A phenylalanine just short of the C terminus marked the site addressed on the target, an endonuclease from Euryarchaeota. It lay in a helix, beside strands bearing hydrophobic and charged side chains. The binder was a nanobody, and both chains were numbered sequentially. No experiments contributed here: all structures and binding effects were predicted by computation.

Target: MKLTGLSNFVILKGEKLSKNRKICDHVIFIGNDRTIIVIVEFKSRNARPSEIEKKFTNCSTAALDILEKCDSPQYEFYHIVIVRNWRPHEYRKIVNMSLAIRGKRYPIIPLAKEVSLSDVLSRFQY

Starting nanobody: QVQLVESGGGLVQAGGSLRLSCAASGLTVSIFNMGWFRQAPGKEREFVAAITRDGRTDYADSVKGRFTISRDNSKNTQYLQMNSLKPEDTAVYYCAANPFLRVRSERYYEYWGQGTQVTVSS

A model of the two together, with the target as the first chain:
Amino acid sequence: MKLTGLSNFVILKGEKLSKNRKICDHVIFIGNDRTIIVIVEFKSRNARPSEIEKKFTNCSTAALDILEKCDSPQYEFYHIVIVRNWRPHEYRKIVNMSLAIRGKRYPIIPLAKEVSLSDVLSRFQY
Amino acid sequence: QVQLVESGGGLVQAGGSLRLSCAASGLTVSIFNMGWFRQAPGKEREFVAAITRDGRTDYADSVKGRFTISRDNSKNTQYLQMNSLKPEDTAVYYCAANPFLRVRSERYYEYWGQGTQVTVSS
Repeated sequence: MKLTGLSNFVILKGEKLSKNRKICDHVIFIGNDRTIIVIVEFKSRNARPSEIEKKFTNCSTAALDILEKCDSPQYEFYHIVIVRNWRPHEYRKIVNMSLAIRGKRYPIIPLAKEVSLSDVLSRFQY
Repeated sequence: QVQLVESGGGLVQAGGSLRLSCAASGLTVSIFNMGWFRQAPGKEREFVAAITRDGRTDYADSVKGRFTISRDNSKNTQYLQMNSLKPEDTAVYYCAANPFLRVRSERYYEYWGQGTQVTVSS
């Protein structure tokens, strides 16, 4: 899938990266001065914080295993969870969470309205 | 619920200084890109300054050298030190939080404060 304004990206379904049942929906690799790795999870309702943490950790680890095979050591993660109807307590927990990946901490980014994958990509266009 | 609350605005004479504060609750300042925008009457809101989650700073040309953005992670607060103020700096100043890559575009800021008025008299 190719989006207007971005021409150097790859979208993979999380299941293509790992056989782990606790894996994210999509991983997007965007080529730049450093590799931008966008981890995306879509939920229709319940967004349990512990489940999201596990999925994002597993997906991030799988994405780094891919980069290890490529000569591209510089990267930056973005972890996005999109929920159609947020439960307020889950939203509050997610907004305050962060993930530790290889010694660096990253926020988990909740989106409060229905957002498509192309909408996510537009956040990274120049 | 996420709340960003600006304080420190007010009336100051040209050449003076003010420090704006933005206290955050419901999000952790240190893992977001934090920014300041301003809007003068009858004008579009414009970028003023940002500090990225890894500590890099970016400034609009009109304020570079006069304004300094910083944050205090222990207080979950960011600051905008405004020196050598000019009447042109008169505006409502907004604190905002951006989890995404681009820090200059207001459309990527997901969380916003109510704004605080800064008035610089000649």

In the starting model, CDR3 residues P99, F100 and L101 covered target I109, R123 and F124, while binder R102 reached the target's tail, Q125 and Y126. CDR1 residues I31 and F32 rested on target P107. Salt bridges joined binder R53 to target E76 and binder E110 to target R123. This nanobody was the first lead, and each design was built from and compared with the current lead.

The F100→P design was predicted to show weaker binding than the lead. The CDR3 phenylalanine had lain against target I109, R123 and F124, and the variant could not be placed reliably. Proline probably both removed hydrophobic surface and constrained the loop.

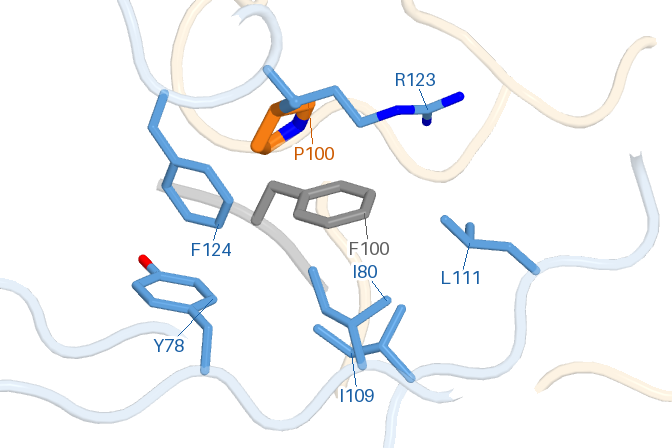
F100→P near target I109, R123 and F124, with the old side chain gray, the new one orange and target residues blue. Dashes in these pictures mark polar contacts in a single prediction; the text follows the consensus of the predictions, so the two can differ.

It seemed that I31→T/R53→G lowered predicted affinity. Binder I31 and R53 had both leaned on target P107, and the arginine had also engaged E76 and the F77 backbone. No dependable complex emerged with the smaller residues, and their effects could not be separated.

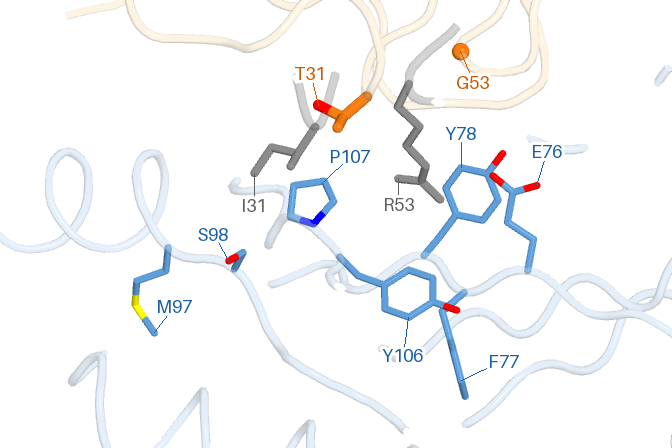
I31→T/R53→G near target E76, F77 and P107.

The R102→Y design probably bound far better, according to the model, and became the current lead. Arginine had hydrogen-bonded to the target Q125 backbone and touched Y126, whereas tyrosine lay along F124, Q125 and Y126. Binder R107 and Y108 gained hydrogen bonds to the Q125 backbone, although binder Y111 lost its bond to target Y91. A flat ring apparently suited this aromatic tail.

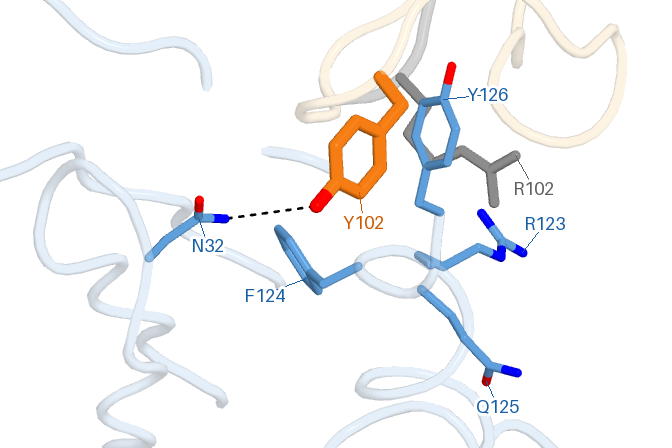
R102→Y beside target F124, Q125 and Y126.

Y102→I was expected to give much weaker binding. Isoleucine reached the same target residues as tyrosine, but binder R107 and Y108 lost their bonds to the Q125 backbone. Hydrophobicity alone seemed insufficient, perhaps because a branched side chain could not support the tail as a ring did.

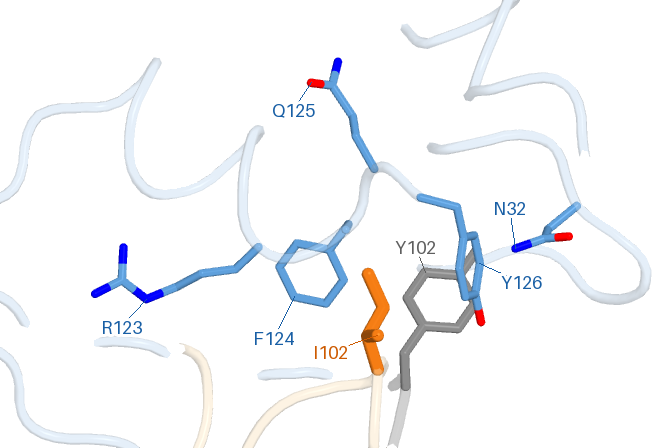
Y102→I beside target F124, Q125 and Y126.

Y102→N also appeared to leave computed affinity far lower. Asparagine only grazed target R123 and Q125, and the same backbone bonds disappeared. It was presumably too small and polar to cover F124 and Y126.

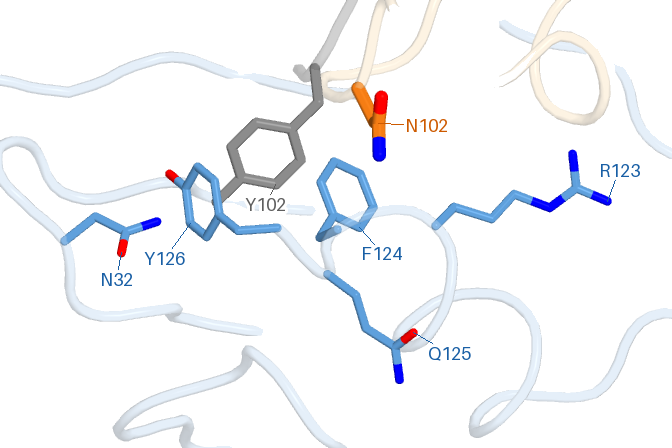
Y102→N near target R123 through Y126.

The G26→L/P99→V/L101→T/E110→W design was predicted to bind far worse. In the lead, binder G26 had skirted target V95 and N96, P99 had met I109, L101 had met I36 and F124, and E110 had paired with R123. The variant had no trustworthy pose, and no single mutation could be blamed.

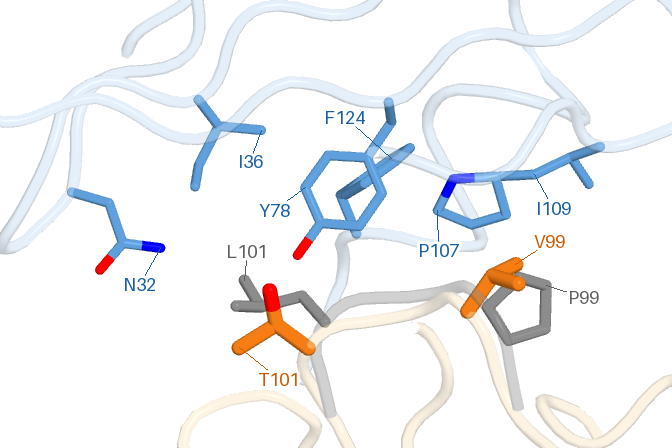
P99→V and L101→T near target I36, I109 and F124, with the variant laid onto the earlier pose.

I31→F/E110→Q was expected to show stronger binding, and both mutations were carried forward. Isoleucine had contacted target R105 and P107, while phenylalanine spanned N96, S98 and P107. Binder G26 and T28 gained hydrogen bonds to target N96, and binder F32 left P107. Glutamine gave up the salt bridge to target R123 and made only light contacts. Better seating of CDR1 may have explained the gain, but neither mutation was tested alone.

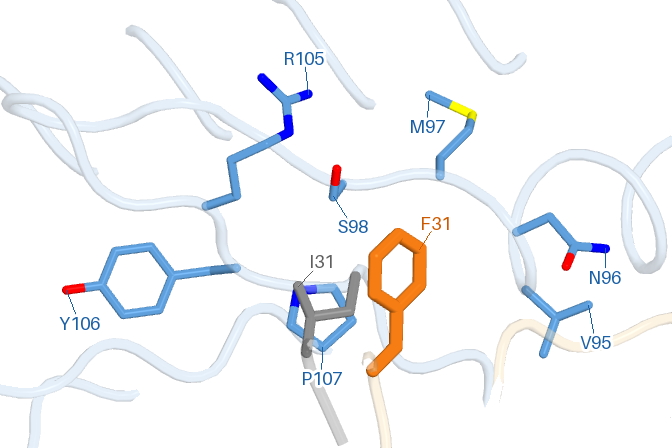
I31→F near target N96, S98, R105 and P107.

R53→Y/F100→Y seemed to reduce predicted affinity sharply, and the nanobody adopted a different pose. Binder position 53 moved from target E76 and P107 to L111 and R123. Position 100 left target I109, L111 and R123 for V95 and P110, hydrogen-bonding to the V95 backbone. The lost salt bridge or a hydroxyl in a hydrophobic patch could have disfavored the original arrangement.

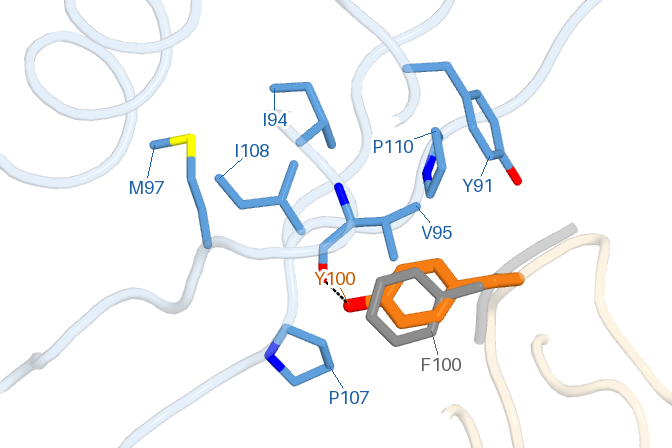
F100→Y near target V95 and P110, with the old binder laid onto the new pose.

The F100→I/Q110→V design probably bound far worse in the prediction, and its placement was uncertain. Binder Q110 had only brushed the target, whereas F100 had covered I109, L111 and R123. Losing the ring was the more plausible cause, though this was not isolated.

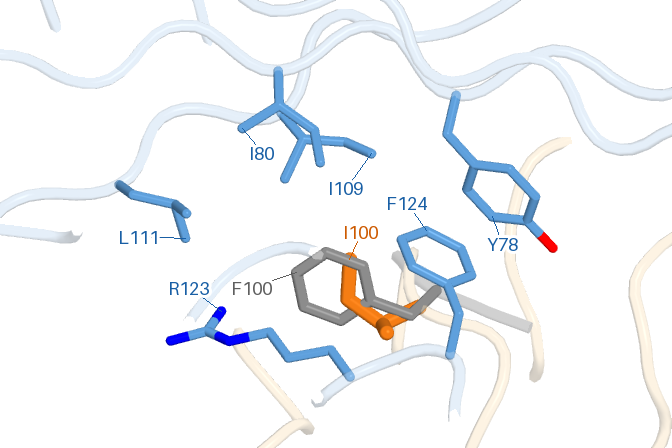
F100→I near target I109, L111 and R123.

F31→A/F32→L was predicted to show much weaker binding and yielded no reliable complex. Binder F31 had covered target N96, S98 and P107, which alanine was likely too short to do. Binder F32 had scarcely reached target V95, but could have helped shape CDR1.

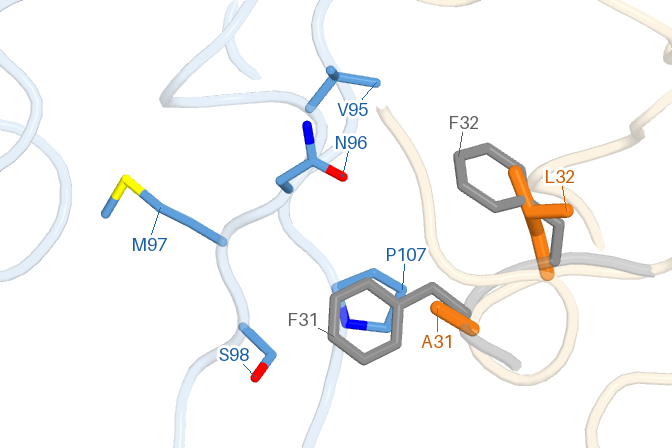
F31→A/F32→L near target V95, N96, S98 and P107, with the variant laid onto the earlier pose.

L27→F/F32→Y/R53→K/L101→I appeared to raise computed affinity, and this design became the current lead. Binder positions 27 and 32 remained peripheral. Lysine replaced the arginine's salt bridge to target E76 with a hydrogen bond to Y78, which also bonded to the binder F100 backbone. Isoleucine kept the leucine's contacts with target Y78 and F124 and added I36. Binder F31 shifted from target N96 toward R105, and T28 lost its bonds to N96. A closer fit around Y78 may have helped, but the credit belonged to the set.

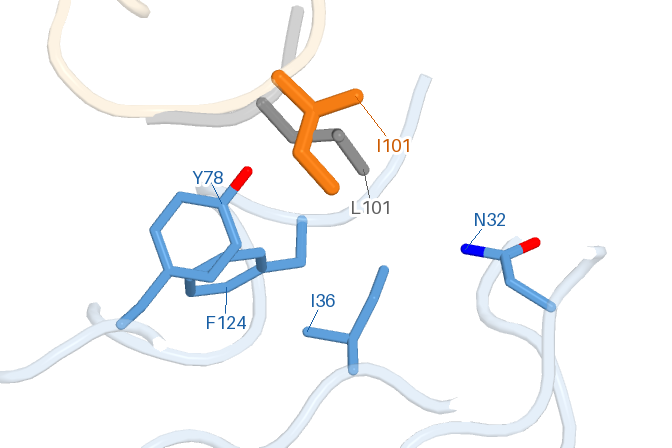
L101→I near target I36, Y78 and F124.

The F27→L/F31→I/Y102→R/Q110→P design was expected to bind far worse. Binder position 27 stayed marginal, position 31 lost target S98, and position 102 retained only Y126. Proline gave up the hydrogen bond that binder Q110 made in the current lead to the target P110 backbone. The bond from binder K53 to target Y78 also vanished. The result agreed with the earlier preference for tyrosine at 102 without isolating it.

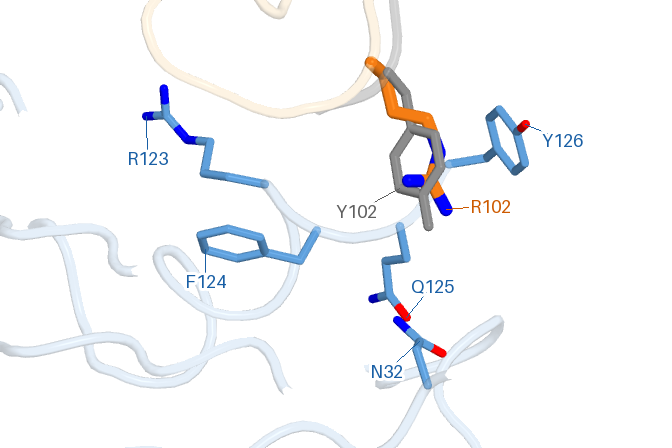
Y102→R near target F124, Q125 and Y126.

G26→R/Y102→F was predicted to give weaker binding. Arginine only skimmed target V95 and N96, without the backbone bond that glycine had made to N96. Phenylalanine still covered target F124 through Y126 and added R123, but binder Y108 switched from the Q125 backbone to that of S122, and the F100 backbone lost its bond to target Y78. The decline was milder than with non-aromatic replacements at 102, and the hydroxyl's role remained unresolved.

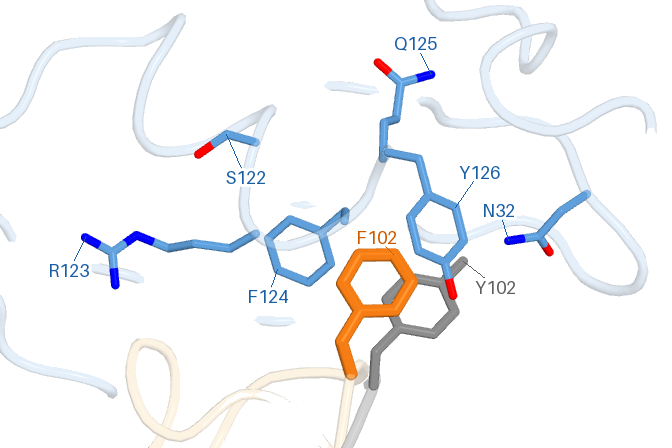
Y102→F beside target R123 through Y126.

K53→E seemed to leave predicted affinity far lower, with no credible pose. The CDR2 lysine had hydrogen-bonded to target Y78, close to E76. Glutamate presumably lost that bond and was repelled by the neighboring acid.

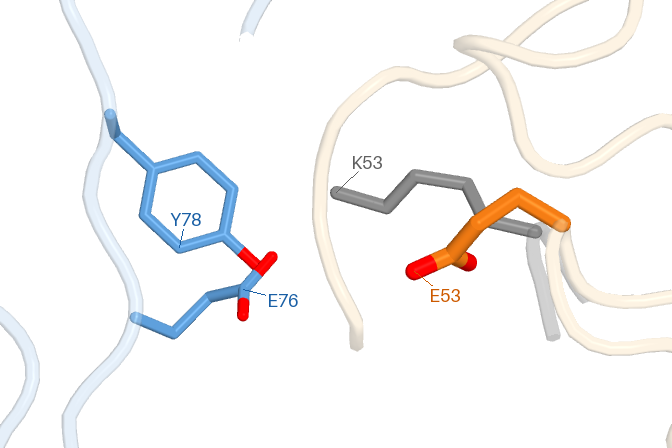
K53→E near target E76 and Y78, with the variant laid onto the earlier pose.

The I101→G/Y102→R design probably bound far worse, as modelled. Glycine gave up target I36 and F124 and hardly met Y78, which lost its bonds to binder K53 and F100. Arginine hydrogen-bonded to the target S122 and Q125 backbones but no longer covered F124 or Y126. These polar contacts apparently did not repay the lost hydrophobic burial.

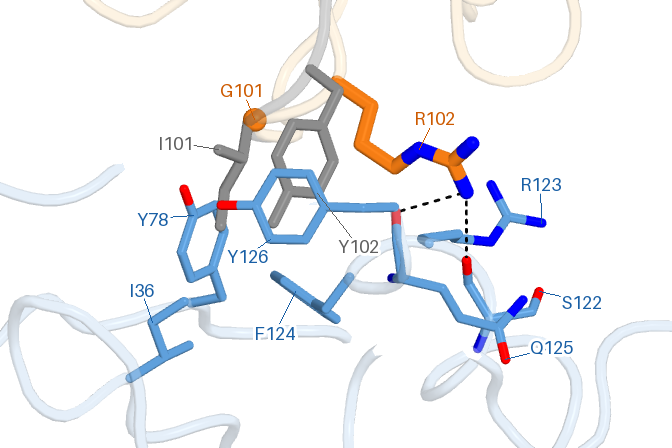
I101→G/Y102→R near target I36, Y78 and S122 through Y126.

F31→Y was expected to show much weaker binding. Phenylalanine had rested on target S98, R105 and P107, whereas tyrosine held no persistent contact, and hydrogen bonds to target N96 and Y78 were lost. The hydroxyl may not have fitted there, although the contacts did not show why.

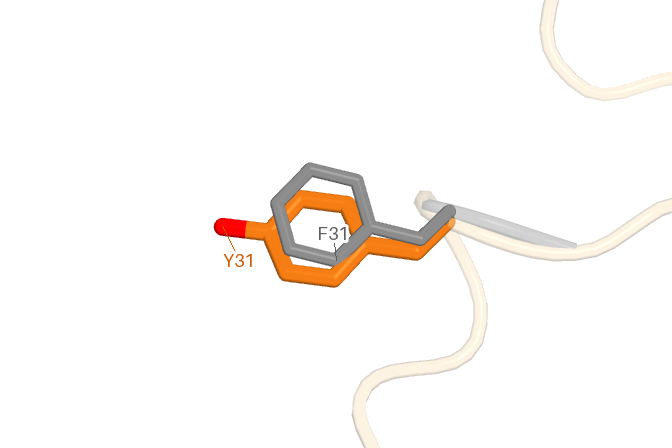
F31→Y, with the old binder laid onto the new pose and no target residue close enough to draw.

K53→S appeared to lower computed affinity greatly. The nanobody changed pose, and serine sat loosely near target R123 instead of bonding to Y78. Since serine introduced no negative charge, the result suggested that lysine's reach or positive charge was itself needed.

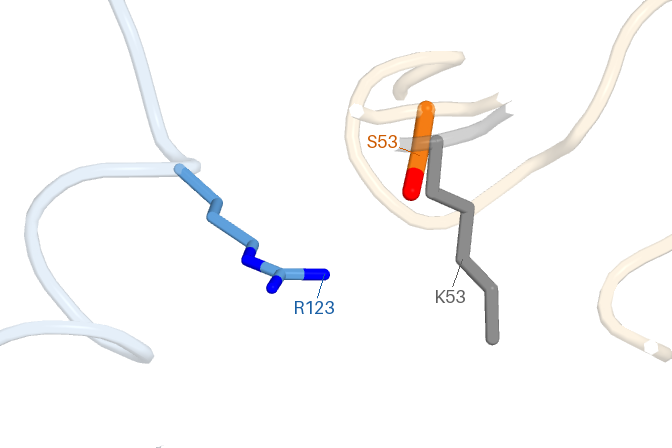
K53→S near target R123, with the old binder laid onto the new pose.

The best design overall carried L27→F/I31→F/F32→Y/R53→K/L101→I/R102→Y/E110→Q. It was predicted to bind far better than the starting nanobody, and its interface was modelled with confidence.

Best design: QVQLVESGGGLVQAGGSLRLSCAASGFTVSFYNMGWFRQAPGKEREFVAAITKDGRTDYADSVKGRFTISRDNSKNTQYLQMNSLKPEDTAVYYCAANPFIYVRSERYYQYWGQGTQVTVSS

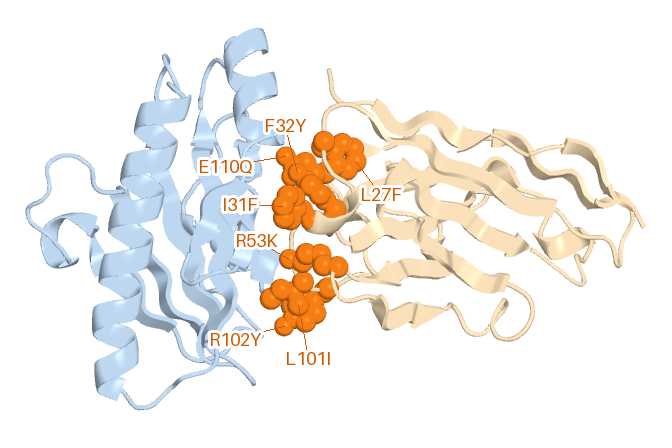
The whole final complex, with the target pale blue, the binder pale orange and side chains that differ from the start as orange spheres.

For this target, the predictions favored a CDR3 that covered the hydrophobic surface around F124. That meant phenylalanine at binder position 100 against target I109, R123 and F124, a bulky aliphatic residue at 101 against I36 and Y78, and, most clearly, tyrosine at 102 along the tail, whose backbone bonded to binder R107 and Y108. Outside CDR3, they favored phenylalanine at 31 over target P107 and a long, positive side chain at 53 near target E76 and Y78. The salt bridge from binder position 110 appeared dispensable. Single mutations argued against proline at 100, isoleucine or asparagine at 102, tyrosine at 31, and glutamate or serine at 53. Combined mutations suggested, less firmly, keeping glycine at 26 and avoiding small residues at 31 and 101.